# Fitting a nanobody to a gp18 domain

The binder in this story covers a patch near the target's N-terminus, where a proline-containing loop runs between short strands and lies beside a loop from the far end of the chain. The target is a cyanophage baseplate Pam3 plug gp18 domain-containing protein from Azospirillum baldaniorum, and the binder is a nanobody.

Target sequence: MAEFEIPTIPAAQRMTITLGGTIYQLAIDWNGAASCWVLDITDQGGLGLVQGVPLVTGVNLLEQVGYLLIGGARAEILVQSDNNPDLVPSYETLGSTGHLYFTTP

Starting nanobody: EVQLVESGGGQVETGGSLRLSCQASGSVSSILAVAWFRQRPGKEREFVATIHYIGDSTTYGSSVKGRFTISRDNAKSTVYLQMNSLKPEDTAVYYCYAKTRYGSSWGQGTQVTVSS

A model of the two together, with the target as the first chain:
């Protein structure tokens, strides 16, 4: 299993990132009504792989696209917080104590 | 660990320009993203701009988009914030922030004052 952190900051952000050897566009935004950060992932062709998925702990954020292979492998995106891995990142803690991880088998 | 030192703050007239610098030292190869935040008097800290080091992807706060530009110089381990068309509302302490593989770091801040 390989695991590395997708770098985040406590603000709305856009990044182009390589996951499993393939380039994706990530967008992270704050949903004030739901009081959570949300993730969008788009491939280079403009296909939305993940749209509006809350950055919450305890689940694979790629679960709804469970048949999708990233870089030819089954992968997960997980959210964890320092010292309390079940704590959902708040507006201020994303990037500092709240982390977004990409993992492959 | 990474240490951040901001510079380039000062006083400028409305419509003027300033360039802030955030110089990183220590484990600079661990830096993944750098951002600028600011805190206006009596207000909460707000996001200004960020650059993610992979792909040099940038994001701007709505109040500064089109006027501010974030950039970096890897050889100098420095991130810049070019601030043009400055307004009195831009008066604030500006903080540099770095996200690293091992955590995050804040600079001490630099004061920007825009006079009318």
């Amino acid at each position: 299993m390989a695991e590395f952190e997708i770098p985040t900051i406590p603000a709305a952000q856009r990044m182009t990132i390589t996951l499993g050897g393939t380039i994706y566009q990530l967008a992270i935004d704050w949903n004030g009504a739901a009081s959570c950060w949300v993730l969008d992932i788009t491939d280079q062709g403009g296909l939305g792989l993940v749209q509006g998925v809350p950055l919450v702990t305890g689940v694979n954020l790629l679960e709804q696209v469970g048949y999708l292979l990233i870089g030819g492998a089954r992968a997960e995106i997980l959210v964890q917080s320092d010292n309390n891995p079940d704590l959902v990142p708040s507006y201020e803690t994303l990037g500092s104590t709240g982390h977004l991880y990409f993992t492959t088998p | 660990e990474v240490q951040l030192v901001e510079s380039g703050g000062g006083q400028v007239e409305t419509g003027g320009s300033l360039r802030l610098s955030c110089q990183a030292s220590g484990s600079v190869s661990s830096i993944l993203a750098v951002a600028w935040f600011r805190q206006r008097p009596g207000k909460e800290r707000e996001f200004v701009a960020t650059i993610h080091y992979i792909g040099d992807s940038t994001t701007y706060g709505s109040s500064v988009k089109g006027r501010f530009t974030i950039s970096r110089d890897n050889a100098k381990s420095t991130v810049y914030l070019q601030m043009n068309s400055l307004k009195p509302e831009d008066t604030a302490v500006y903080y540099c922030y770095a996200k690293t593989r091992y955590g995050s770091s804040w600079g001490q801040g630099t004061q920007v004052t825009v006079s009318s």

All structures and binding effects here are computed predictions, not experimental measurements. Residues are numbered sequentially along each chain, not by an antibody scheme. Every swap is in the binder, and each mutant is built from and compared with the best design so far.

## Around the target's Pro7, Ile9 and Pro10

Binder Ala35 grazes target Ile9, while His52 in CDR2 rests on Pro7, Gln13 and Met15, hydrogen bonding to Gln13 and the Pro7 backbone. What would you expect from A35I/H52T?

Result: A steep decline in predicted binding, with no reliable placement on the target. Losing the ring or crowding Ile9 could be responsible.

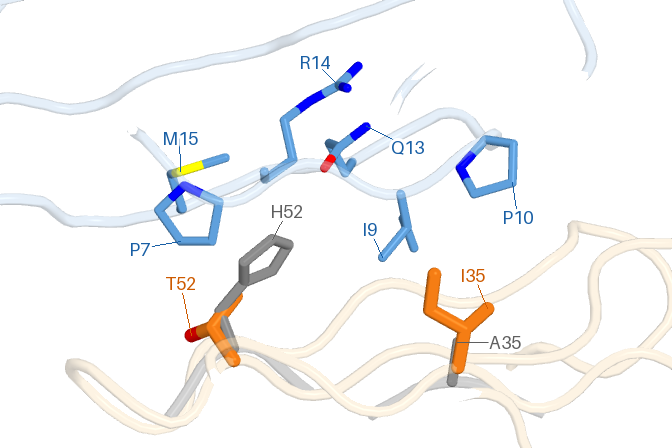
H52T and A35I overlaid on the earlier pose near target Pro7, Ile9, Gln13 and Met15, with old side chains gray, new ones orange and target residues blue. Only one of the repeated predictions is pictured each time, with dashes for its possible hydrogen bonds; the text goes by what most predictions agree on, which may be fewer bonds.

In CDR3, Tyr97 lies against target Ile9 and Pro10, and Arg101 brushes Glu5. How does Y97H/R101Y compare?

Result: It is predicted to bind far worse, and its position is uncertain. Histidine may cover these nonpolar residues poorly, though Arg101 changes too.

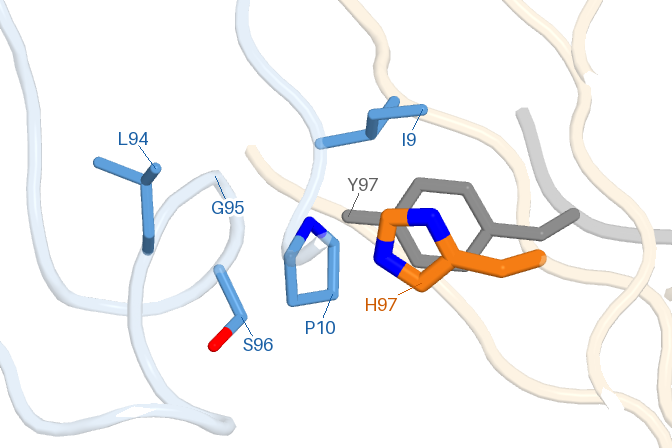
Y97H beside target Ile9, Pro10 and Gly95.

Y97T/T100K replaces the same tyrosine along with Thr100, which only skims target Glu5. Does it compromise binding?

Result: Yes, severely, in the prediction. No convincing complex forms. Threonine may be too small to span Ile9 and Pro10, but the lysine's effect cannot be separated out.

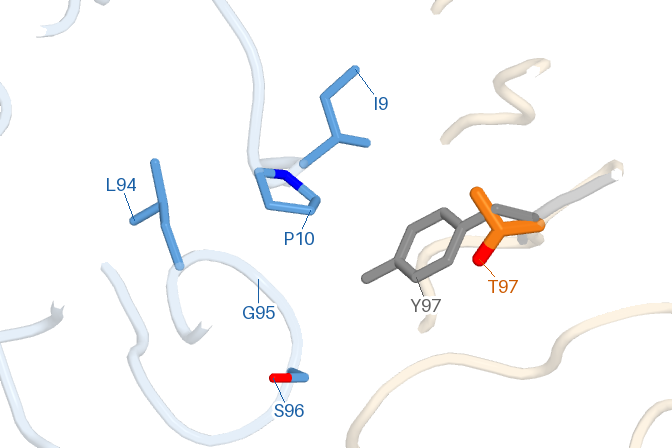
Y97T overlaid on the earlier pose near target Ile9 and Pro10.

L32I/A35G alters CDR1, where Leu32 leans on target Pro7 and Ala35 just reaches Ile9. True or false: binding changes very little.

Result: False; predicted binding deteriorates sharply, without a dependable pose. Either altered branching or glycine's flexibility might unsettle the site. The starting design stays.

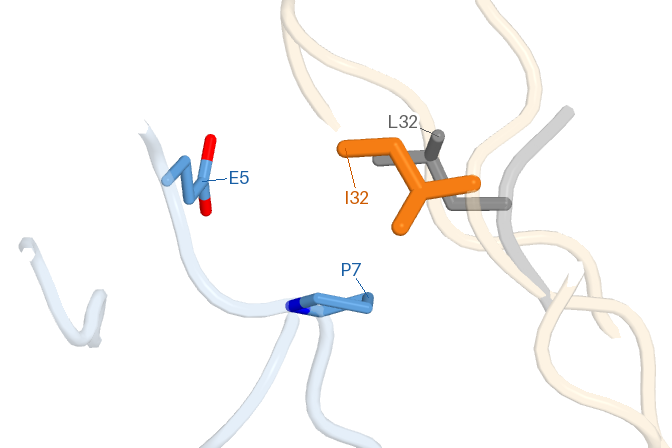
L32I beside target Glu5 and Pro7.

## CDR2 and CDR1 on either side of Pro7

H52Y enlarges the ring that touches target Pro7, Gln13 and Met15. Is it an improvement?

Result: Yes, a large predicted one, and H52Y is carried forward. Tyr52 still covers Pro7 and Met15 and bonds to Gln13, though the Pro7 backbone bond disappears. Binder Phe47 gains contact with Ile9 and Ser104 with Ser96, while Thr59 leaves Gln13. The broader ring probably suits the nonpolar proline and methionine.

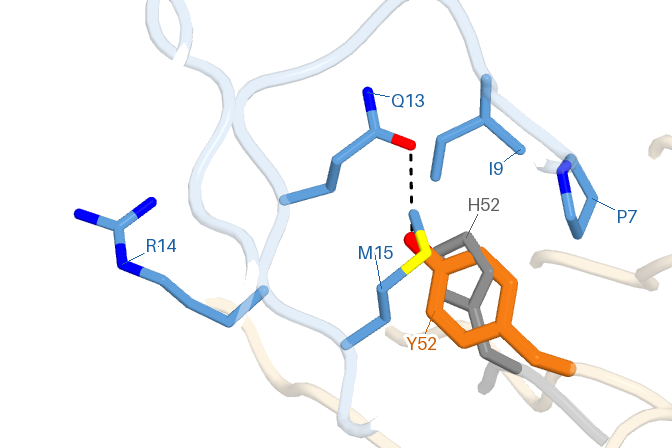
H52Y among target Pro7, Gln13 and Met15.

Binder Leu32 now touches target Glu5 as well as Pro7. Does L32Y improve, impair or maintain binding?

Result: It likely impairs it greatly. Tyr32 touches the same residues, and Tyr52 even adds packing against Gln13, so the contacts do not explain the drop.

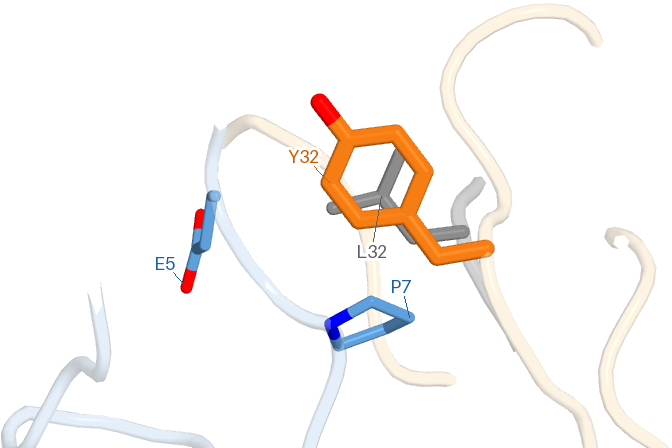
L32Y next to target Glu5 and Pro7.

Ser57 in CDR2 hydrogen bonds to the backbone of target Thr16. What do you anticipate from S57W?

Result: A large fall in predicted binding, and no trustworthy pose. Tryptophan is plausibly too bulky for such a close approach to a strand.

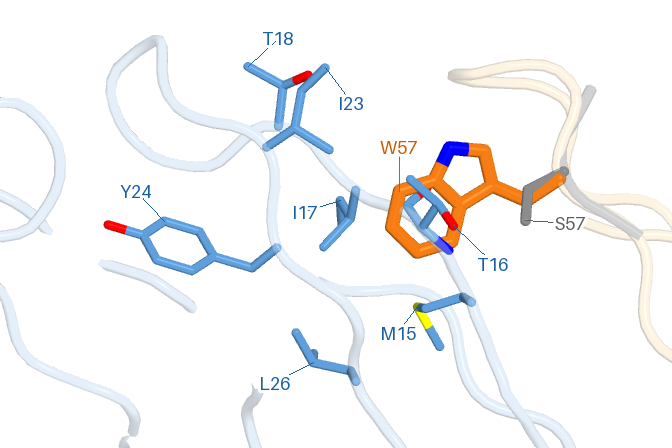
S57W overlaid on the earlier pose near target Met15, Thr16 and Ile17.

## CDR3 between the target's loops

Y97F removes the hydroxyl from the ring covering target Ile9 and Pro10. How does this mutant compare?

Result: It is predicted to bind worse. Phe97 keeps the same packing, so the hydroxyl seems to matter in a way the contacts do not show.

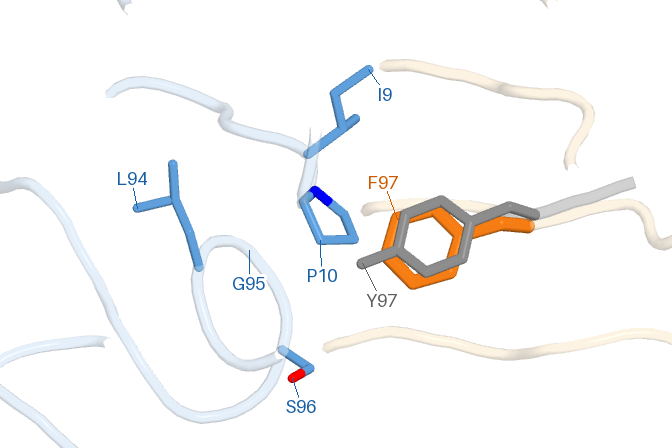
Y97F beside target Ile9, Pro10 and Gly95.

Binder Lys99 forms a salt bridge with target Glu5, touches Pro7 and Gly95, and hydrogen bonds to His99 and the Gly95 backbone. Does K99N compromise binding?

Result: No, predicted binding strengthens, and K99N joins H52Y. Asn99 gives up the salt bridge but nestles against Thr8 and Gly95, bonding to both backbones. Binder Tyr97 also bonds to the Gly95 backbone, while Ala35 settles against Ile9 and Ser57 against Thr16. A short amide may let the surfaces fit more closely.

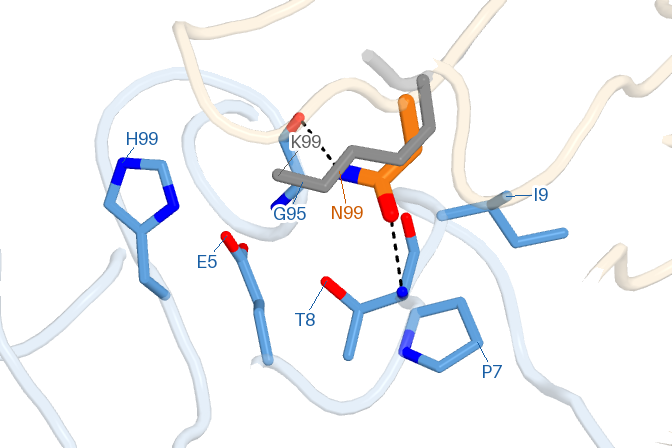
K99N among target Glu5, Thr8, Gly95 and His99.

## CDR2 along the target's strand

Binder Gly55 has no lasting target contact, and Thr59 bonds to the backbone of target Arg14. True or false: G55Q/T59F makes little difference.

Result: False; predicted binding improves, and both swaps are kept. Gln55 reaches Pro7 and Ile17, while Phe59 trades the backbone bond for packing on Gln13 and Arg14. Binder Ile54 and Ser57 lose packing against Phe4 and Thr16, respectively. Wider coverage may explain the gain, but neither swap can claim it alone.

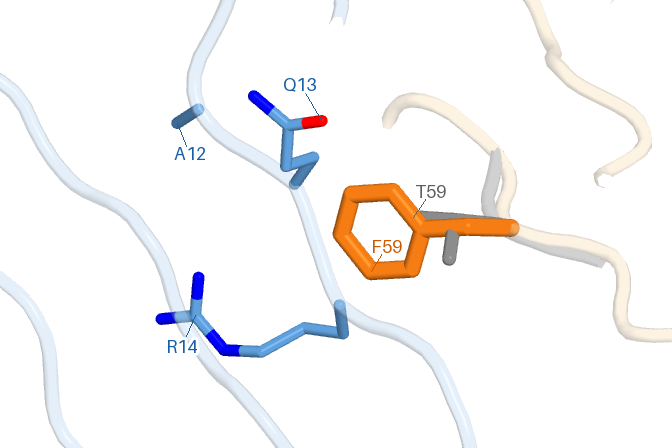
T59F beside target Ala12, Gln13 and Arg14.

## Beside the target's Gly95 and Ser96

Binder Tyr97 now combines packing on target Ile9 and Pro10 with its Gly95 backbone bond. Is Y97W an improvement?

Result: No, a predicted regression. Trp97 touches all of these residues but loses the bond. Binder Leu32, Ala35 and Asn99 lose packing on Pro7, Ile9 and Thr8, respectively, suggesting that the bigger ring props the interface apart.

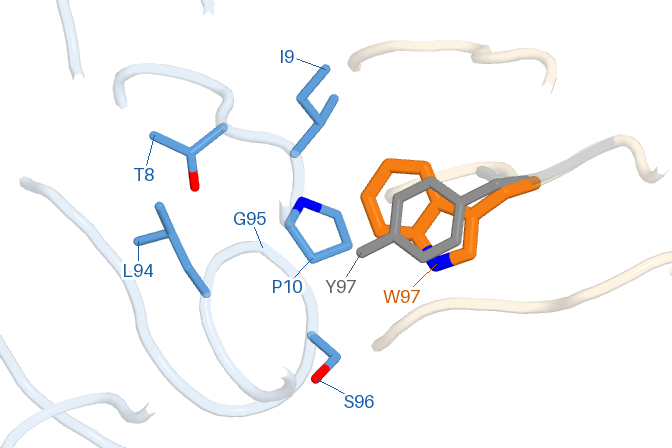
Y97W near target Ile9, Pro10 and Gly95.

Binder Ser104 touches and hydrogen bonds to target Ser96. Would you estimate that S104Q helps, hurts or changes nothing?

Result: It likely hurts binding. Gln104 keeps the contact without the bond, perhaps because its polar tip extends too far.

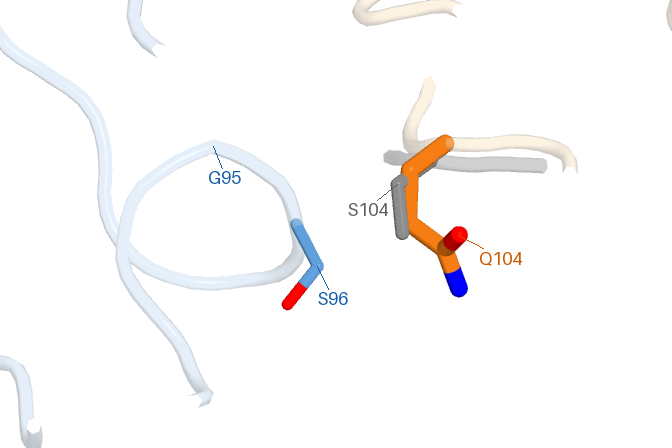
S104Q beside target Gly95 and Ser96.

## The ring of contacts around Pro7 and Thr8

Binder Tyr52 covers target Pro7 and Met15 and bonds to Gln13. What should Y52L do?

Result: Predicted binding drops heavily, and the placement becomes unreliable. Leucine lacks the flat ring and polar group that histidine and tyrosine share, so hydrophobicity alone seems insufficient.

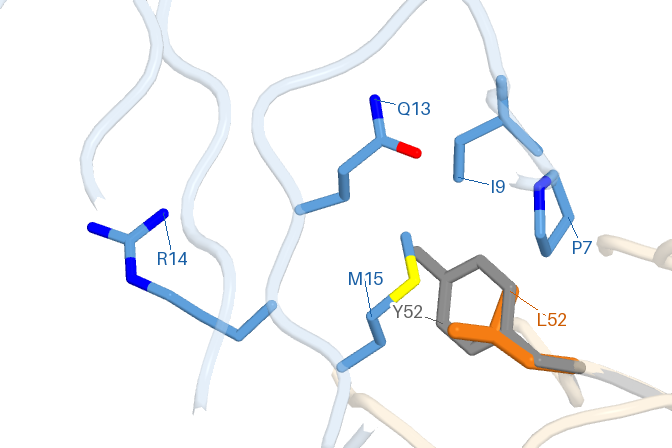
Y52L overlaid on the earlier pose near target Pro7, Gln13 and Met15.

L32Q puts an amide in place of the leucine against target Glu5 and Pro7. How does it compare?

Result: It is predicted to bind much worse, and in a different pose. Gln32 meets target Leu68 and Leu69, bonding to the latter's backbone. Since tyrosine also fares badly, the original site may need both leucine's size and its nonpolar character.

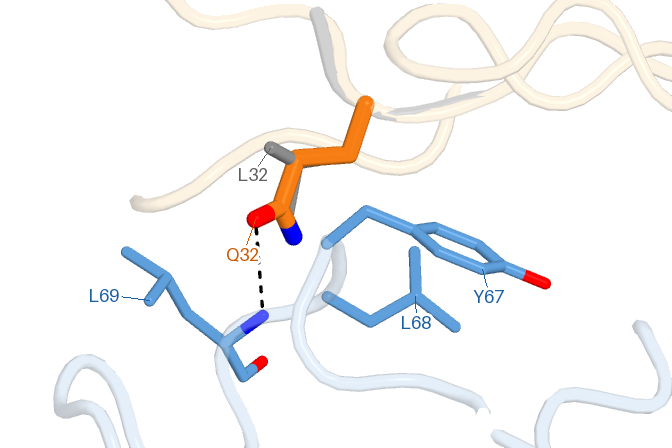
L32Q near target Tyr67, Leu68 and Leu69, with the old binder overlaid on the new pose.

Binder Asn99 bonds to the backbones of target Thr8 and Gly95. Does N99D compromise binding?

Result: Yes, predicted binding suffers badly. Asp99 keeps the Thr8 bond, loses the Gly95 bond and brings a negative charge close to Glu5. Binder Ser57 and Ser104 also lose their hydrogen bonds. Repulsion and the missing amide donor are likely causes.

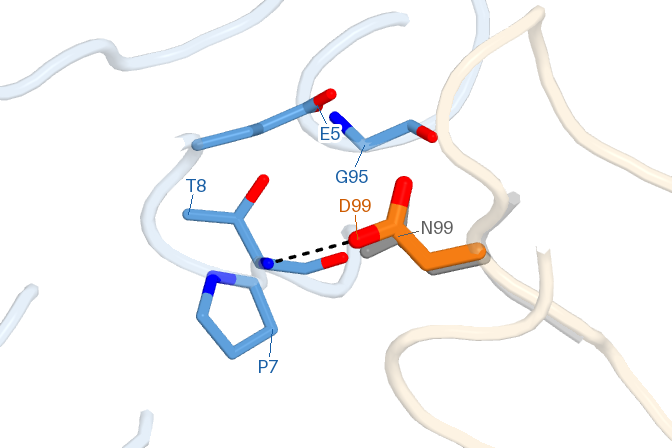
N99D among target Glu5, Thr8 and Gly95.

## CDR2 from Ile17 to Gln13

Binder Gln55 lies against target Pro7 and Ile17. True or false: shortening it with Q55N changes little.

Result: False; predicted binding deteriorates greatly, with no settled pose. Asparagine may bring a polar group to these nonpolar residues without enough length to pack on them.

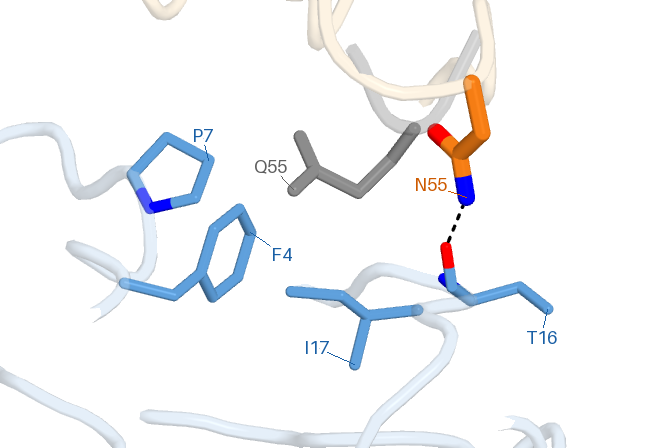
Q55N near target Phe4, Pro7 and Ile17.

Binder Phe59 rests on target Gln13 and Arg14. Does F59Q improve the design?

Result: No, it is a large predicted regression. The binder adopts another pose, with Gln59 bonding to target Gln51. A flexible amide may replace neither the ring's packing nor the earlier threonine's backbone bond.

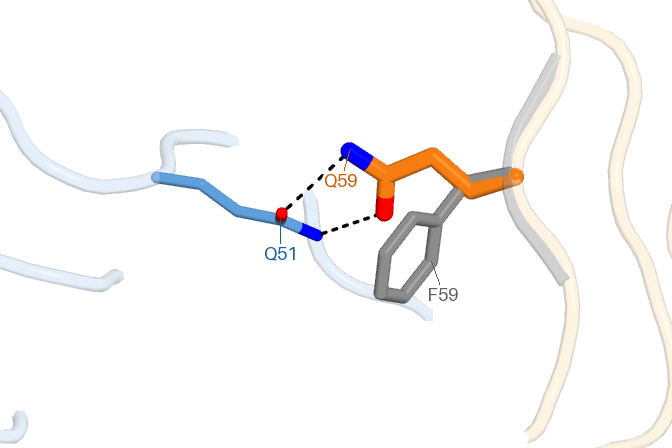
F59Q beside target Gln51, with the old binder overlaid on the new pose.

## What this target wants

The best design overall carries H52Y/G55Q/T59F/K99N. It is predicted to bind far better than the start, with a confidently modelled interface.

Final nanobody: EVQLVESGGGQVETGGSLRLSCQASGSVSSILAVAWFRQRPGKEREFVATIYYIQDSTFYGSSVKGRFTISRDNAKSTVYLQMNSLKPEDTAVYYCYANTRYGSSWGQGTQVTVSS

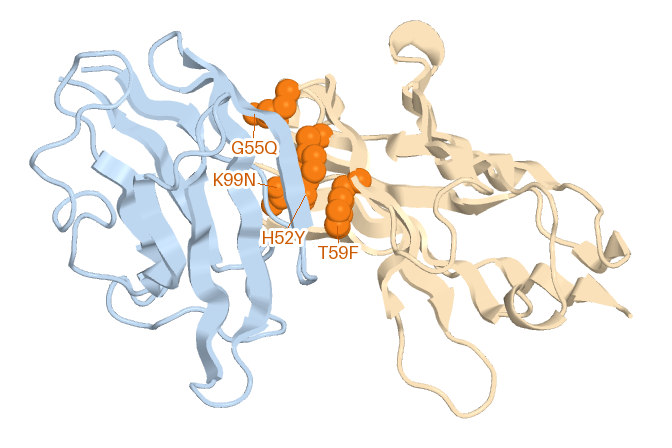
The final complex, with the target pale blue, the binder pale orange and side chains that differ from the start as orange spheres.

The predictions favor nonpolar cover for the target's loop from Pro7 to Ala11, supplied by binder Leu32, Ala35, Phe37, Phe47 and Thr50, together with tyrosines at 52 and 97 that both pack and hydrogen bond. Along the neighboring strand, they favor the long Gln55 paired with the aromatic Phe59, and a small Ser57 at the Thr16 backbone. In CDR3, short neutral polar residues do best: Asn99 links the Thr8 and Gly95 backbones, and Ser104 meets Ser96.

They disfavor a negative charge at binder position 99 near target Glu5, tryptophan at 57 or 97, tyrosine or glutamine at 32, and a longer side chain at 104. Losing the ring at 52 or 59, trimming the hydroxyl at 97 and shortening Gln55 to asparagine are also predicted to weaken binding.